The target was 6-carboxy-5,6,7,8-tetrahydropterin synthase from a Gammaproteobacteria bacterium.

Target sequence: MEIYTLTTFVEFSSAHILNGHKGQCKQMHGHNWKVEVEVCGNKLDNIGMVMDFKEIKKSTNNIVGELDHEFLNDLEPFKEKNPTAENIAKYIFGRLNEVLSPRDVKVKSIKLWETERSAVKYTE

Starting nanobody, numbered sequentially rather than by an antibody scheme: QVQLQESGGGLVQAGGSLRLSCAASGRIPEIYRMGWFRQAPGKEREFVAAISLRVGRTKYVDSVKGRFTISRDNSKNTVYLEMNSLKPEDTAVYYCGAQKEASRLELEPEAYDYWGQGTQVTVSS

The two are predicted to dock like this:
């Protein structure tokens, strides 16, 4: 069985602190987050696409748009959970799966770059 | 496709309270914000309040700040508008709206993709 994986990315900027953490993550600081999205499917439409990259990007941008230019700790998803890269990636993954649920695709992964060198990849 | 149904309107004396509800059904994951607008006879539909469904940010028009509270119950896909200290100028048909795009302005009616049919609020002196 052939499986196609579509990859695209979006960016957003936000600030956070990590309650209970020792060191510099204890203080508020900002990041330009890069979000790499993998969506997979095994069926092509009548023009040979699993789905339009523009739709993946639009849906992902809508989700991260609620996080963009925010202090993440003030947002409901992160009041009880530190907005770590792990928790942010999981949030985006779950929301995108909900948004894309009527499509014949699955979200394969969310890779969230906290810096140029450090990322968390969330998959299920 | 999202459907919105308002309820809770009615007649109340000035200084009184009402609670409006807006129940959403259909493709709930597609909507990012819900809001309340109102329209008095002969006037344009005006923004009252809005709430971002997942992150919880709220916004109010200045004339209702401190008197109205918007809230949500995501388990019931329902948004509420608690209206206290009601004044005759609050009399209007109140409409619930929902947005599919997180980047659009919450105070502009044309930025809302779905609308309910409205519920009448009448505040007598």
């Amino acid at each position: 069985m052939e499986i196609y994986t579509l990859t695209t990315f979006v960016e957003f900027s936000s600030a956070h602190i990590l309650n209970g953490h020792k060191g510099q993550c204890k203080q508020m600081h900002g990041h330009n987050w890069k979000v790499e999205v993998e969506v997979c499917g095994n069926k092509l439409d009548n023009i040979g696409m699993v789905m339009d990259f523009k739709e993946i990007k639009k849906s992902t941008n809508n989700i991260v748009g609620e996080l963009d230019h925010e202090f993440l700790n003030d947002l409901e998803p992160f009041k009880e959970k530190n907005p770590t890269a792990e928790n942010i990636a999981k949030y985006i993954f779950g929301r995108l799966n909900e948004v894309l649920s009527p499509r014949d695709v699955k979200v394969k992964s969310i890779k969230l770059w906290e810096t140029e060198r450090s990322a968390v990849k969330y998959t299920e | 496709q999202v459907q919105l149904q308002e309820s809770g309107g009615g007649l109340v004396q000035a200084g009184g309270s009402l609670r409006l509800s807006c129940a959403a059904s259909g493709r709930i994951p597609e909507i990012y914000r819900m809001g309340w607008f109102r329209q008095a006879p002969g006037k344009e539909r005006e923004f009252v309040a809005a709430i971002s469904l997942r992150v919880g940010r709220t916004k109010y028009v200045d004339s209702v700040k401190g008197r109205f509270t918007i809230s949500r119950d995501n388990s019931k896909n329902t948004v509420y508008l608690e209206m206290n200290s009601l004044k005759p100028e609050d009399t209007a048909v109140y409409y619930c709206g929902a947005q599919k795009e997180a980047s659009r302005l919450e105070l502009e009616p044309e930025a809302y993709d779905y609308w309910g049919q409205g519920t009448q609020v009448t505040v007598s002196s």

All structures and outcomes here were predicted by computation, and none was checked by experiment.

The first round changed the binder's Arg27 to Gly and Arg54 to Lys, a pair predicted to be strongly detrimental to binding. Arg27, in CDR1, had hydrogen-bonded to the target's Ser101 and the backbone of Glu98 and Val99, while Arg54, in CDR2, had rested against the like-charged target Arg95. The variant could not be placed reliably. Glycine offered no side chain for those bonds and lysine kept the positive charge, but their effects could not be separated.

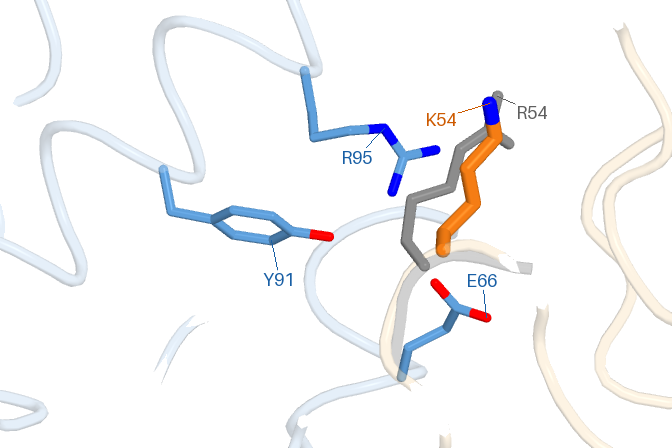
Arg54 to Lys, with the old side chain in gray, the new in orange, and target Glu66, Tyr91 and Arg95 in blue. Throughout, dashed lines are the polar contacts of just the one model drawn; the text goes by what most predictions agree on, which may be fewer bonds.

The second round introduced Gly56 to Tyr and Arg57 to Ile; predicted affinity decreased sharply relative to the incumbent, still the starting design. Gly56 had grazed target Glu76, and Arg57 had formed a salt bridge with target Glu70. No dependable complex emerged, perhaps because tyrosine crowded the loop or because isoleucine could not pair with the acid.

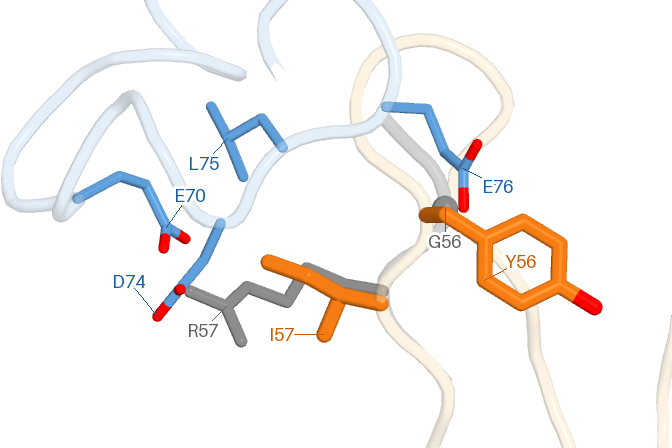
Gly56 to Tyr and Arg57 to Ile, overlaid on the earlier pose beside target Glu70, Leu75 and Glu76.

Arg57 to Lys and Glu101 to Asp rendered the nanobody a more potent binder in the prediction, and both were carried forward. Lys57 kept the salt bridge to target Glu70 and added packing against that residue and Leu75. Lysine's charged tip and hydrocarbon stem plausibly suited a patch with an acid beside a leucine. In CDR3, the shorter Asp101 kept a salt bridge to target Lys58 but no longer packed against it. Neither replacement was tested alone.

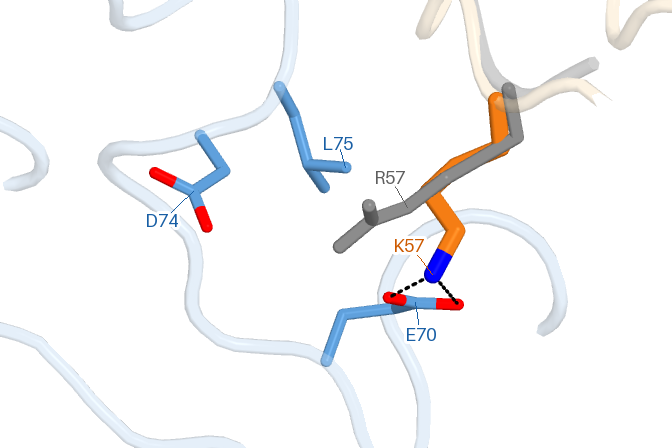
Arg57 to Lys beside target Glu70, Asp74 and Leu75.

With Arg54 to Tyr and Arg104 to Gly in place, predicted binding rose, and this variant became the incumbent. Tyr54 lay against target Arg95 as the arginine had, but without bringing two positive charges together. Relief of that repulsion was a reasonable explanation, although position 104, which had no lasting target contact in either form, might have acted through the shape of CDR3. The gain came despite lost contacts between binder Val55 and target Pro77, and between binder Lys100 and target Asn62.

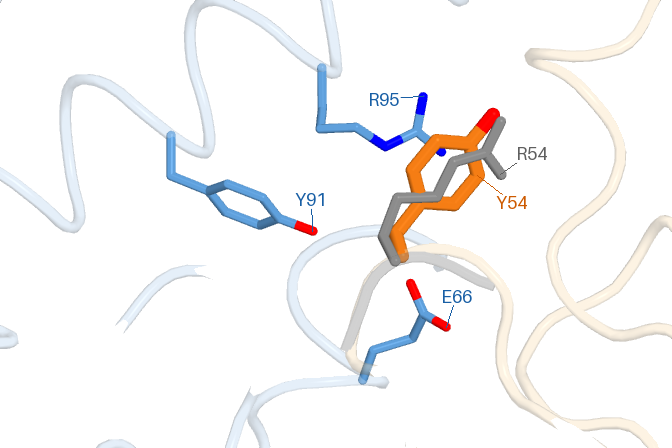
Arg54 to Tyr near target Glu66, Tyr91 and Arg95.

After Gln99 to Ser and Lys100 to Leu, the nanobody was expected to bind far more loosely. Both before and after, position 99 had no steady hold on the target and position 100 only brushed its Asn62. Yet CDR1 shifted: its Arg27, Pro29 and Tyr32 lost packing against target Pro102, Glu98 and Ile63, respectively. New contacts, including a salt bridge from binder Glu30 to target Arg95, apparently did not compensate.

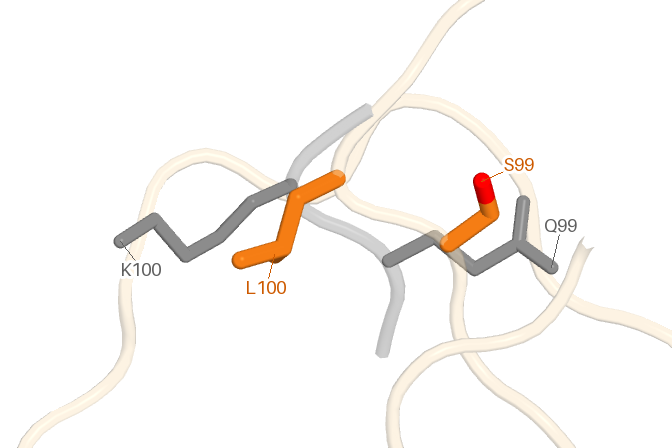
Gln99 to Ser and Lys100 to Leu, with no target residue near enough to draw.

The sixth round paired Thr58 to Ile with Lys100 to Leu, which was computed to be beneficial for binding, and both entered the incumbent. Neither residue at binder position 58 engaged the target steadily, Leu100 still only brushed target Asn62, and binder Arg27 lost its packing against target Pro102. The contacts did not explain the gain. The result did, however, cast suspicion on Ser99 in the preceding round.

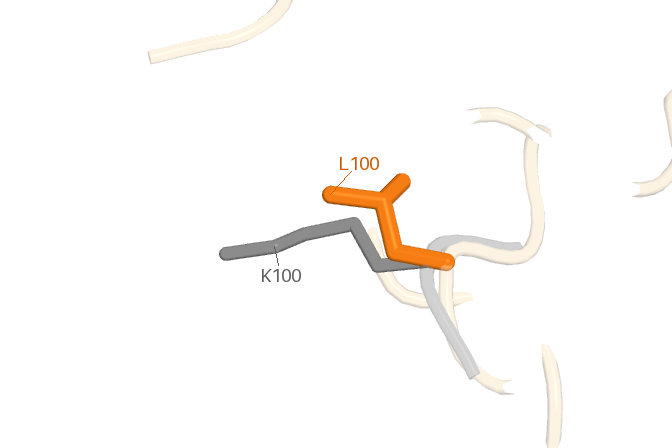
Lys100 to Leu, with no target residue within drawing range.

Next came Gln99 to Ser with Ala111 to Glu; modelled affinity fell far below that of the incumbent. Neither position touched the target consistently, before or after. Binder Pro29 nevertheless lost its backbone hydrogen bond to target Arg95 and its packing against Glu98 and Val99, while binder Glu30 again paired with Arg95. Both Ser99 variants had thus disturbed CDR1, suggesting that Gln99 supported the binding loops indirectly.

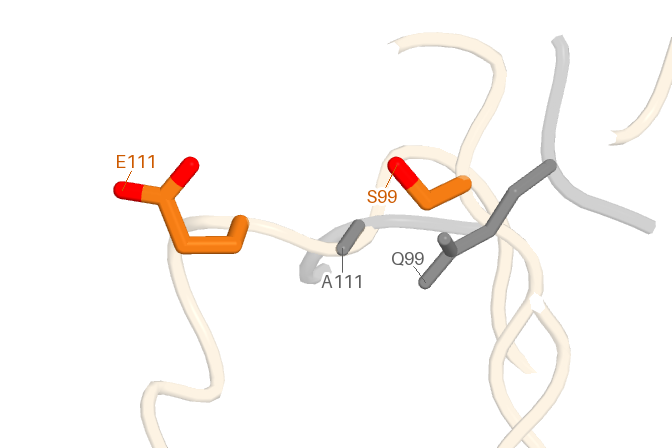
Gln99 to Ser and Ala111 to Glu, with no target residue close enough to show.

Tyr32 to Phe and Asp101 to Glu made the design a less potent binder in the prediction. Phe32 packed against target Asn62, Ile63 and Glu66, just as tyrosine had. Asp101 by then only grazed target Asn62, and Glu101 restored the salt bridge to target Lys58. The contacts gave no clear reason for the decline, though the tyrosine hydroxyl may have suited this partly polar helix face, or the longer acid may have carried a cost.

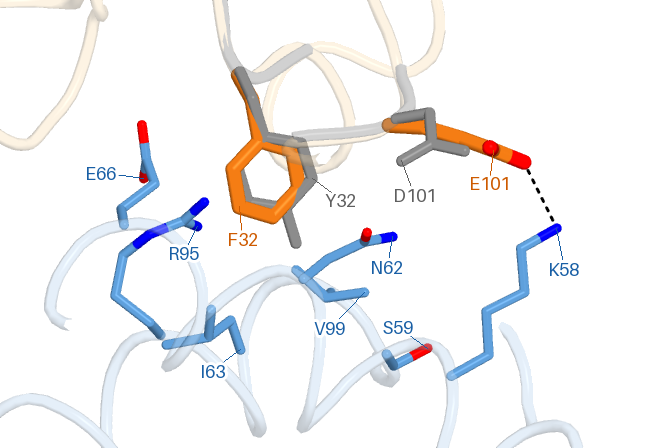
Tyr32 to Phe and Asp101 to Glu near target Lys58, Asn62, Ile63 and Glu66.

With Tyr32 to Lys and Asp101 to Glu in place, predicted binding fell steeply. Glu101 again paired with target Lys58. Lys32 retained contact with target Asn62 and Glu66, but lost Ile63 and brought a positive charge close to Arg95. Because this variant differed from the previous one only at position 32, it pointed to a preference for an aromatic ring over lysine, probably reflecting both hydrophobic packing and charge repulsion.

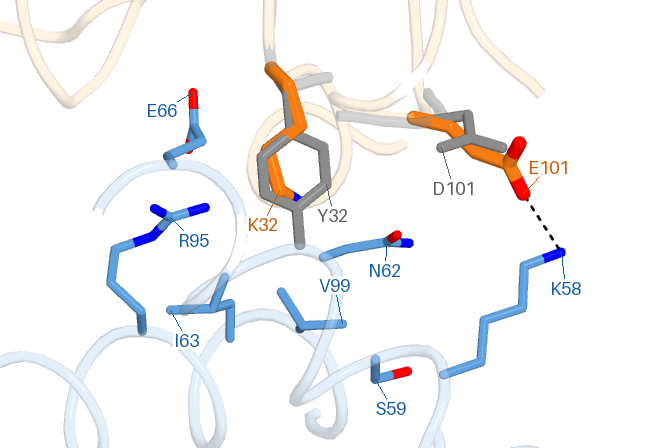
Tyr32 to Lys and Asp101 to Glu near target Lys58, Asn62, Ile63, Glu66 and Arg95.

After Pro29 to His and Val55 to Tyr, the nanobody was predicted to bind much more loosely. Pro29 had lain against target Glu98 and Val99. Val55 had nestled against target Glu66 and Leu75, its backbone hydrogen-bonded to that of Glu76. The variant had no reliable bound position. Both replacements put larger rings where compact residues had fitted, so either might have pushed the surfaces apart.

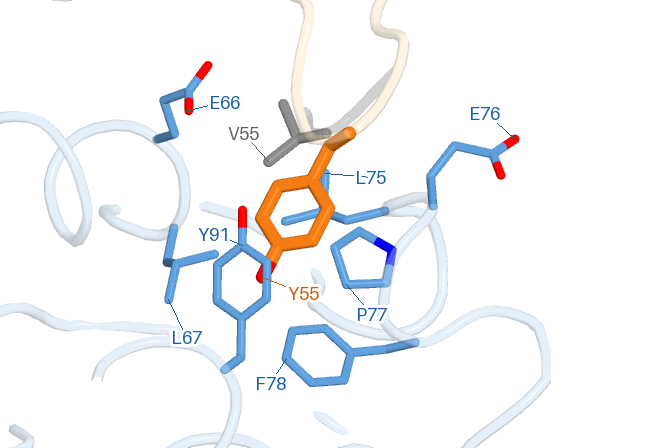
Val55 to Tyr, overlaid on the earlier pose among target Glu66, Leu75, Glu76 and Pro77.

Val55 to Thr, together with Asp101 to Glu, was predicted to be severely detrimental to binding. No trustworthy arrangement of the complex was found. Since earlier designs with Glu101 had docked, threonine was the likelier cause. It nearly matched valine in shape but exchanged a methyl for a hydroxyl, which was presumably costly to bury beside target Leu75.

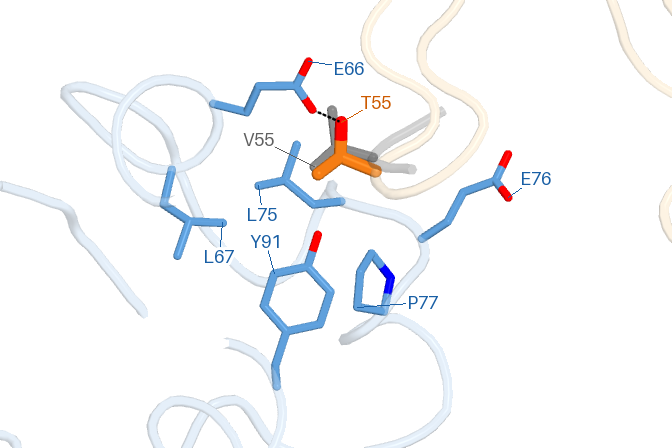
Val55 to Thr among target Glu66, Leu67, Leu75 and Glu76.

The twelfth round brought Tyr54 to Gly and Asp101 to Gln; computed affinity decreased greatly relative to the incumbent. Gly54 gave up the packing against target Arg95 and made a backbone hydrogen bond to Tyr91, while Gln101 lay against target Lys58 and hydrogen-bonded to Asn62. Meanwhile, binder Pro29 lost its hold on target Arg95 and Val99, and binder Tyr32 lost target Ile63. Removing the ring may have let CDR2 settle differently at the expense of CDR1.

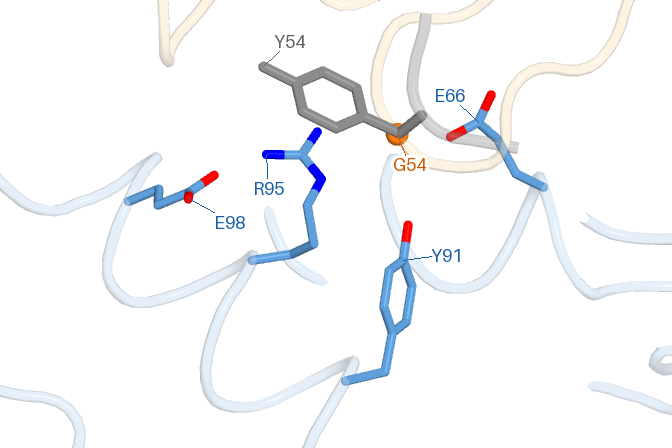
Tyr54 to Gly near target Glu66, Tyr91, Arg95 and Glu98.

Tyr54 to Ser and Lys57 to Ile rendered the nanobody far less potent in modelled binding. Ser54 hydrogen-bonded to target Arg95 instead of packing against it. Ile57 still lay against target Glu70 and Leu75 but could not form the salt bridge. A small polar group was perhaps a poor substitute for a broad ring, or packing alone for a charge pair; the round could not distinguish the two.

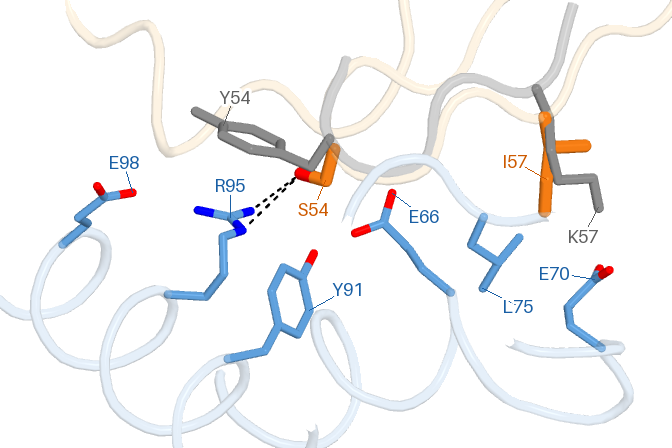
Tyr54 to Ser and Lys57 to Ile beside target Glu70, Leu75 and Arg95.

With Tyr32 to Trp and Tyr54 to Arg in place, expected binding dropped sharply. The tyrosines had covered target Asn62, Ile63, Glu66 and Arg95, and the variant could not be docked with any certainty. Tryptophan may have been too bulky for the helix face. Arg54 probably restored the repulsion with target Arg95, but the starting design had docked despite it, so charge alone seemed an incomplete explanation.

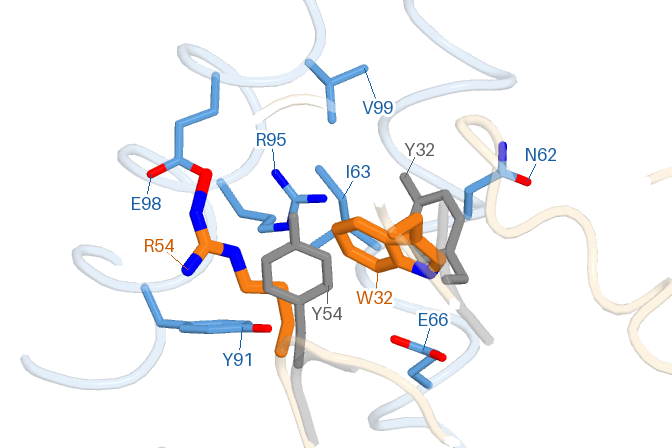
Tyr32 to Trp and Tyr54 to Arg near target Asn62, Ile63, Glu66 and Arg95.

After Tyr54 to Asp and Gly56 to Pro, the nanobody was predicted to bind far more weakly. There was no reliable complex from which to read new contacts. Aspartate offered a charge complementary to target Arg95 but sacrificed the ring that had lain against it. Proline might also have distorted the backbone beside binder Val55 and its hydrogen bond to target Glu76, so the acid could not be judged alone.

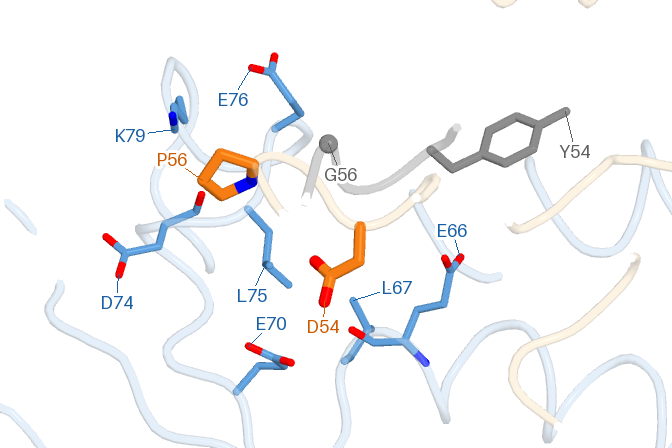
Tyr54 to Asp and Gly56 to Pro, overlaid on the earlier pose near target Glu66, Glu70, Leu75 and Glu76.

The best design overall was the incumbent from the sixth round, carrying Arg54 to Tyr, Arg57 to Lys, Thr58 to Ile, Lys100 to Leu, Glu101 to Asp and Arg104 to Gly. It was predicted to bind far better than the starting nanobody, with a confidently modelled interface.

Its sequence: QVQLQESGGGLVQAGGSLRLSCAASGRIPEIYRMGWFRQAPGKEREFVAAISLYVGKIKYVDSVKGRFTISRDNSKNTVYLEMNSLKPEDTAVYYCGAQLDASGLELEPEAYDYWGQGTQVTVSS

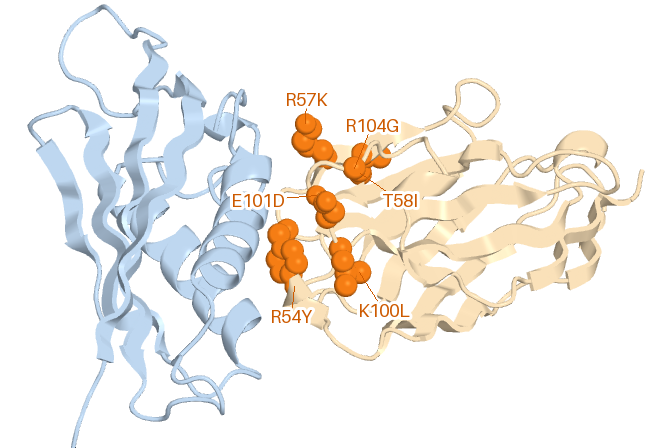
The final complex, with the target in pale blue, the binder in pale orange and the side chains that differ from the start as orange spheres.

The predictions favored an interface carried mainly by CDR1 and CDR2. In CDR1, that meant compact Pro29 against target Glu98 and Val99, and Tyr32 across target Asn62, Ile63 and Glu66. In CDR2, it meant an uncharged aromatic at 54 against target Arg95, a small nonpolar side chain at 55 beside target Leu75, glycine retained at 56, and lysine at 57 to pair with target Glu70. CDR3 contributed through Ala102, which packed against target Asn62 and hydrogen-bonded to it through the backbone, and apparently through indirect support from Gln99.

The predictions disfavored designs with positive charge near target Arg95, extra bulk at binder positions 29, 32, 55 or 56, a hydroxyl at 55, a small residue at 54, or no charge at 57. New polar contacts did not rescue variants that lost CDR1 packing. Because the replacements came in pairs, most of these preferences for individual positions remained inferences.